The target is prephenate dehydratase from Actinomycetes.

Target sequence: MPTTARGWKVATLGPAGTSSELAAKHLIARLPGDSVEQTPALFHSYESASRAVLQGSADLLVVANAYANVSEFYMNTELSLVGAYHYRTPLYGIAVVPGSTPSGPVRIASHPAPVPLIEQLLPKGMSVKETVLTDSTSAAALAARAGRVEAALTTAPSAERYGLTFISETRPIDMLWSVFRLTRAVEPVAA

Starting minibinder sequence: MLSDLMIIQIGDLMVVVMRLPDNRIRVHFSDDDGRTRTVEFPVSEDETDEEIIRRILKIIEDFR

All structures and binding outcomes here are computed predictions, and none has been measured in an experiment.

Round 1 makes two swaps in the binder, L5N and V16L. With them, it is predicted to bind much less tightly. In the starting design, L5 on the first strand rests against the target's W8, V82 and R181, and V16 on the second meets the target's L31 and P32. The variant cannot be placed reliably. Polar asparagine may suit that largely greasy patch poorly, though the bulkier leucine could also contribute.

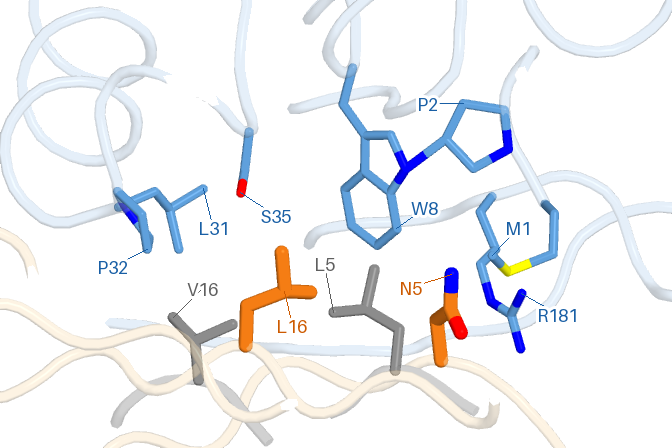
L5N and V16L near target W8, L31, P32 and R181, with old side chains gray, new ones orange and target residues blue. Throughout, dashed lines are the polar contacts of just the one model drawn; the description keeps to bonds found in a majority of the models.

Round 2 tries V16T and S30A, which in silico should raise affinity. Threonine keeps valine's branched shape and its contact with target P32, but lets go of L31. On the third strand, alanine still lies against target R30 but lacks serine's hydrogen bond to that residue's backbone. These losses do not explain the gain. Both swaps are carried forward.

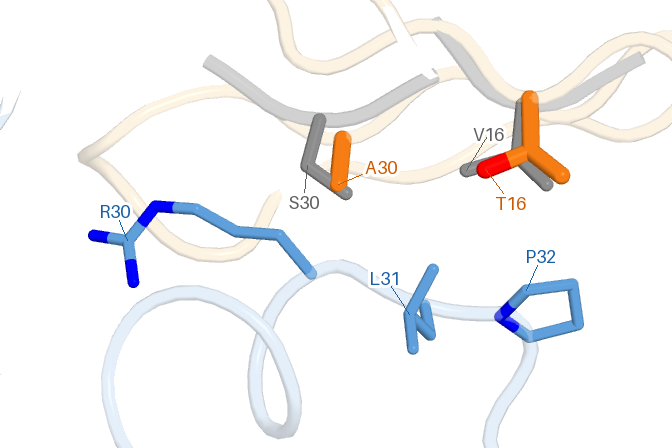
V16T and S30A beside target R30, L31 and P32.

Round 3 combines L13V, M14I and E50R. The variant's predicted affinity stays about level with the best design so far. On the second strand, M14 lies across the target's L27, R30 and Y85, and isoleucine retains R30 and Y85, so a shorter hydrophobic side chain seems adequate. Binder positions 13 and 50 have no lasting target contact before or after. None of these swaps is kept.

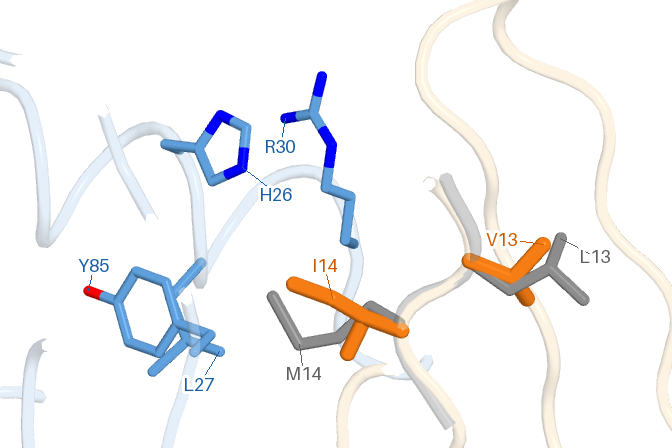
M14I and L13V with target H26, L27, R30 and Y85.

Round 4 pairs M14I with L20R, and the binder is expected to bind about as tightly. This time isoleucine reaches target L27 as well as R30 and Y85, again standing in for methionine. Binder position 20 stays clear of the interface with either side chain. The round 2 design remains the best so far.

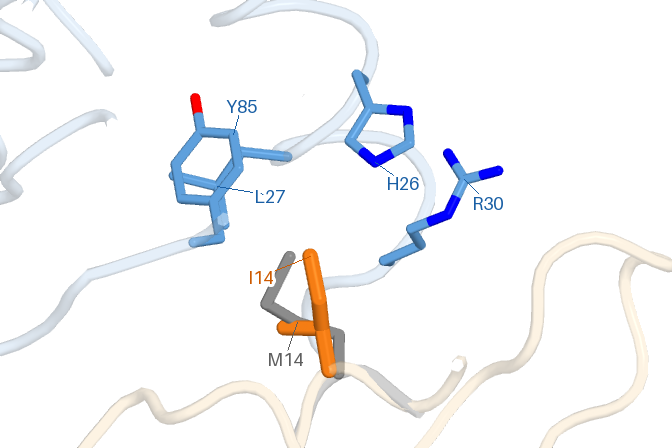
M14I among target H26, L27, R30 and Y85.

Round 5 introduces D4G and Q9R, which should sharply lower computed affinity. The binder's loop residue D4 forms a salt bridge with target R184, whereas glycine only grazes R181. On the first strand, Q9 leans on target Y85 and hydrogen-bonds to the backbone of H86. Arginine keeps Y85 and trades that bond for one to target H26, but brings its positive charge near target R30. Both swaps plausibly worsen the charge match, and both are dropped.

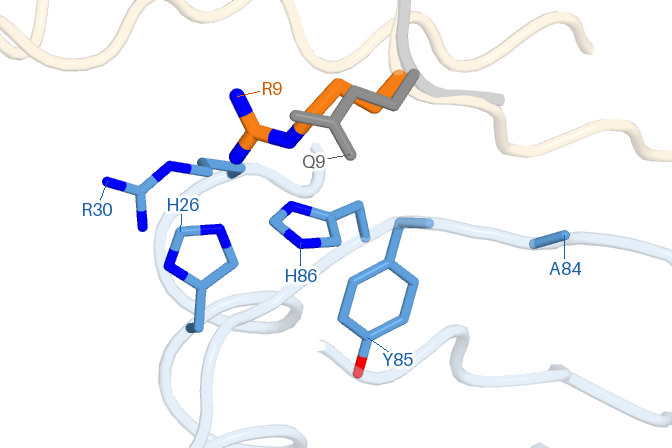
Q9R with target H26, R30, Y85 and H86.

Round 6 tests M14W, M18F and H28E. Predicted affinity sinks far below the best design so far. Beforehand, the binder's M18 touches target W8, and its third-strand H28 covers target L31 and P32. Afterward, no dependable binding arrangement emerges. Tryptophan might crowd the space by target L27 and Y85, or glutamate might be uncomfortable against nonpolar neighbors, but the effects cannot be separated.

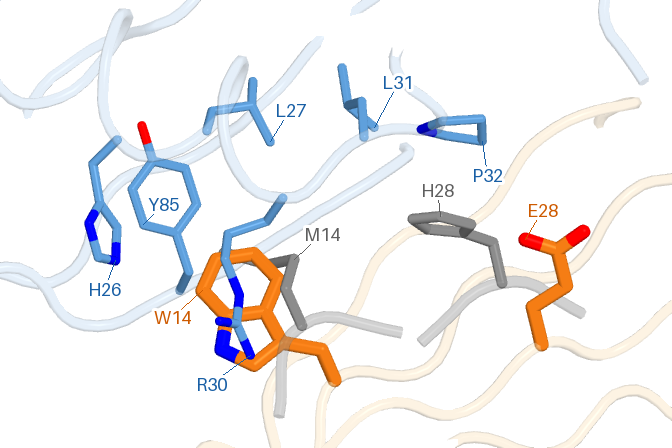
M14W and H28E near target L27, R30, L31, P32 and Y85.

In round 7, with L5E and T16V, the modelled binder holds the target far less tightly. Its placement is too uncertain to read contacts from. The starting design docks with valine at position 16, which makes L5E the likelier cause. Although target R181 offers an opposite charge, a carboxylate is probably a poor replacement for leucine against target W8 and V82.

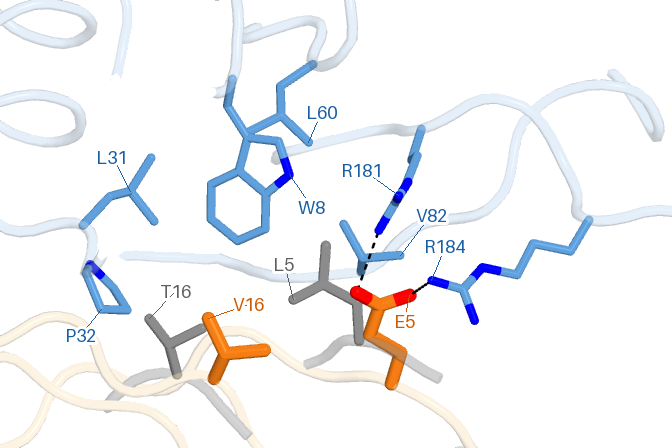
L5E and T16V near target W8, P32, V82 and R181.

Round 8 brings L5F, M18R and D31H, which in silico should leave affinity about unchanged. Phenylalanine preserves leucine's contacts and also reaches target L60, consistent with a site that accepts nonpolar side chains. Arginine lies against target W8 as methionine does, perhaps using its hydrocarbon stem. D31H removes only a glancing contact with target R30. The round 2 design stays in place.

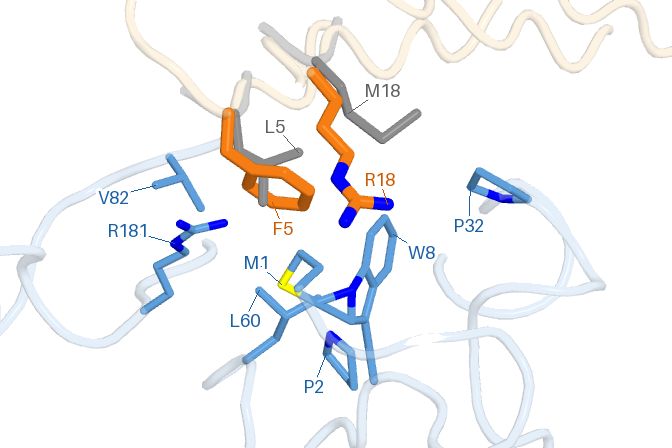
L5F and M18R with target W8, L60, V82 and R181.

Round 9 makes M6R, M14Y and H28R, and predicted affinity falls far below the best design so far. Binder position 6 skims target V82 either way. Tyrosine keeps methionine's partners, adds target L31 and hydrogen-bonds to target H26. Arginine at 28 leaves target L31 and P32 for a salt bridge with D34 and a hydrogen bond to S35.

However, the whole binder shifts. Its T16 now meets target W8, but its I7 loses a backbone hydrogen bond to target A84, and its A30 parts from target R30. New polar contacts apparently do not compensate for disturbing the original fit.

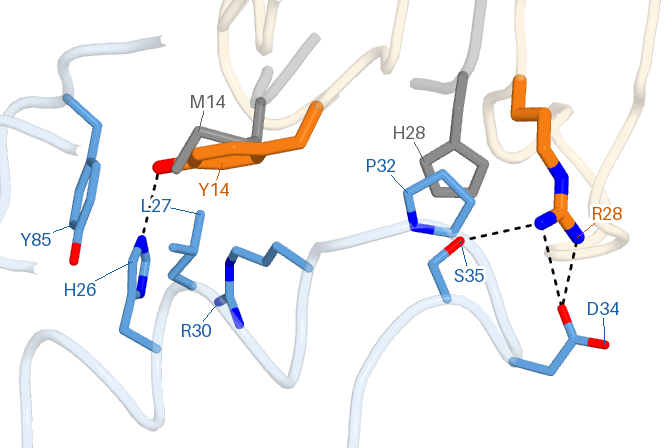
M14Y and H28R with target H26, R30, P32, D34, S35 and Y85.

With M1S, L20R and I25M in round 10, the binder is predicted to bind more tightly. None of these positions, in the opening loop and the second and third strands, holds a steady target contact before or after. The binder's M18 does gain a contact with target P32, so the effect may be indirect, through how the strands settle. All three swaps are carried forward.

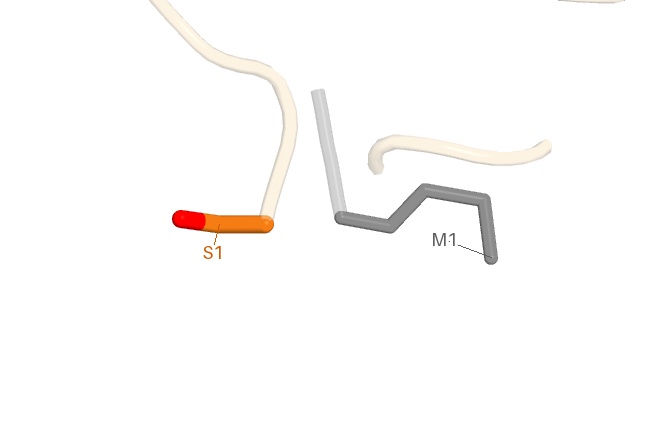
M1S, with no target residue close enough to be drawn.

Round 11 adds M18Q, R19K and F29M, which should raise computed affinity again. Glutamine, similar to methionine in length but polar, stays against target W8 and gives up P32. Binder positions 19 and 29 remain outside the interface. The contacts offer no clear reason for the improvement, and the three swaps enter the best design so far together.

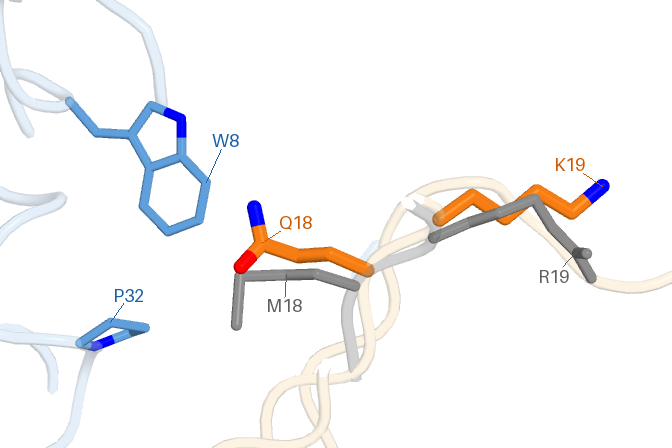
M18Q and R19K with target W8 and P32.

Round 12 tries L5W, M14V and A30Q. Predicted affinity drops steeply, and the variant finds no convincing position on the target. Tryptophan may exceed the room that accommodates phenylalanine beside target W8 and V82. Valine may be too short to span target L27 and Y85, and glutamine may crowd target R30. Any of these could be responsible.

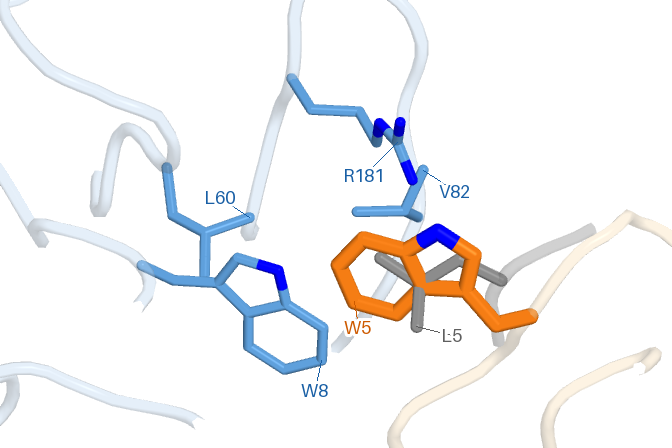
L5W near target W8, L60, V82 and R181.

With Q9S, Q18F and D32E in round 13, the binder is expected to bind much less tightly. Serine keeps the contact with target Y85 and the hydrogen bond to the H86 backbone, and its own backbone bonds to target A84, but it no longer nestles against H86. Phenylalanine still meets target W8. The clearest loss is the salt bridge from the binder's loop residue D32 to target R30, which glutamate merely brushes. The same charge on a longer side chain may miss the required geometry.

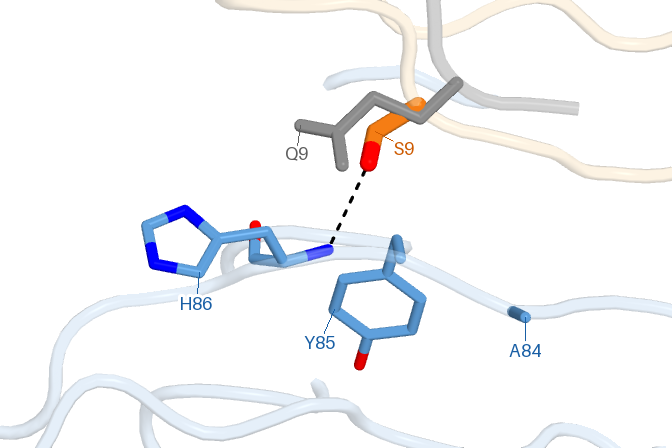
Q9S beside target A84, Y85 and H86.

Round 14 tests R26K, A30T and D31I, all on the third strand, which in silico should lower affinity considerably. Lysine preserves arginine's salt bridge with target D34, and adds contact with P32 and a hydrogen bond to S35. Threonine still touches target R30, while isoleucine loses aspartate's faint contact with it. Extra bulk at binder position 30 is a possible cause, but the contacts do not account for so large a fall.

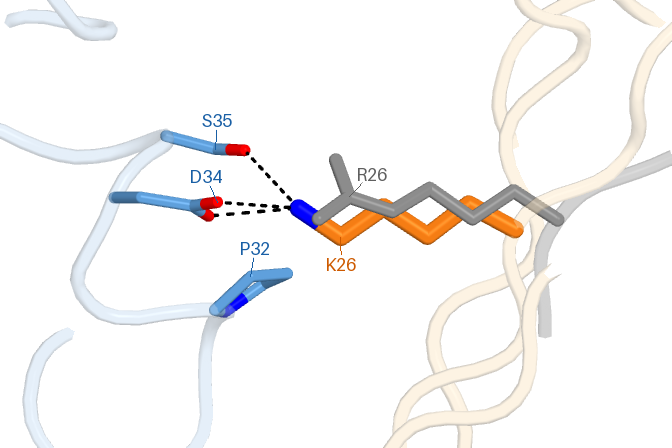
R26K with target P32, D34 and S35.

Round 15 combines M6R with the reversals K19R and M25I. Predicted affinity stays roughly level with the best design so far. Arginine at 6 only grazes target L81 and V82, and binder positions 19 and 25 still have no stable partner on the target. This suggests that M6R is not the main problem in round 9, and that K19 and M25 are not essential. The round 11 design is retained.

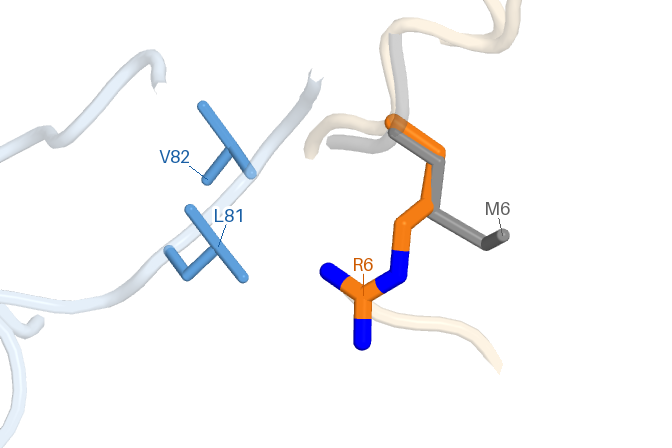
M6R beside target L81 and V82.

With M14I, T16V and D22G in round 16, the modelled binder holds about as tightly. Isoleucine keeps target R30 and Y85 but misses L27. Valine adds target W8 to its P32 contact, while the binder's I7 loses target L31. Binder loop position 22 stays off the interface. These small gains and losses may cancel, and the swaps are not kept.

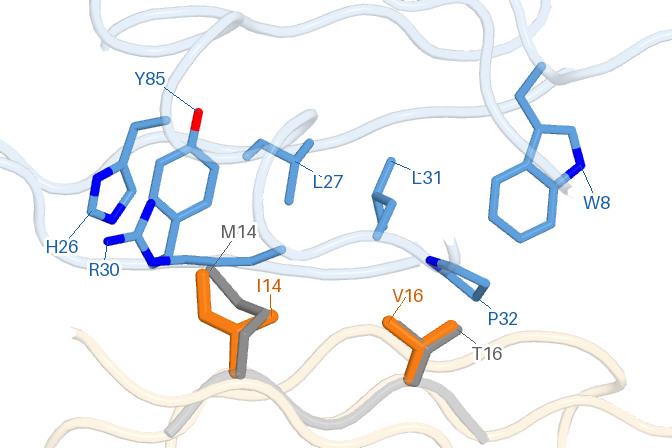
M14I and T16V with target W8, L27, R30, L31, P32 and Y85.

The best design overall comes from round 11. It carries M1S, V16T, M18Q, R19K, L20R, I25M, F29M and S30A, and is predicted to bind far more tightly than the start, with a confidently modelled interface.

Final sequence: SLSDLMIIQIGDLMVTVQKRPDNRMRVHMADDDGRTRTVEFPVSEDETDEEIIRRILKIIEDFR

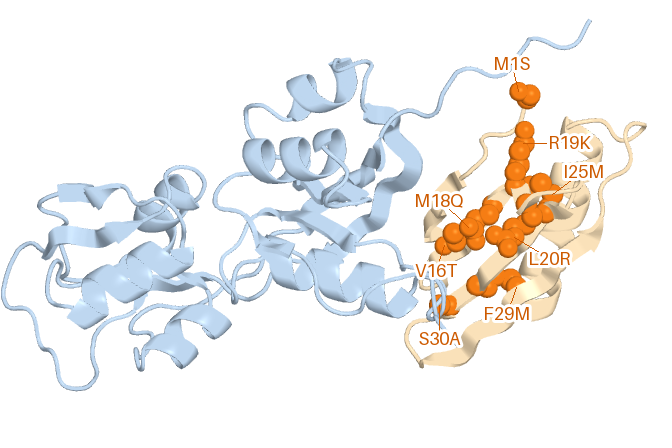
The final complex, with the target pale blue, the binder pale orange and side chains that differ from the start as orange spheres.

For this target, the predictions favor a binder whose first strand pairs with the target's, with I7 bonded backbone to backbone to target V82 and its side chain against L31. Binder position 5 suits leucine or phenylalanine against target W8 and V82, and position 14 suits methionine or isoleucine by target R30 and Y85. The binder's Q9 reaches the target's H86 backbone, and its H28 covers target L31 and P32. Small side chains fit at binder positions 16 and 30, with threonine and alanine favored as a pair, while glutamine serves at 18 beside target W8. Around these, binder D4, D32 and R26 complement the charges of target R181, R30 and D34.

The predictions disfavor variants with a polar residue or tryptophan at binder position 5, large aromatics at 14, a charged replacement at 28, larger side chains at 30, arginine at 9, or disrupted aspartate salt bridges. Each warning comes from swaps made in combination, so it is an inference, and extra contacts alone are no guarantee of better predicted binding.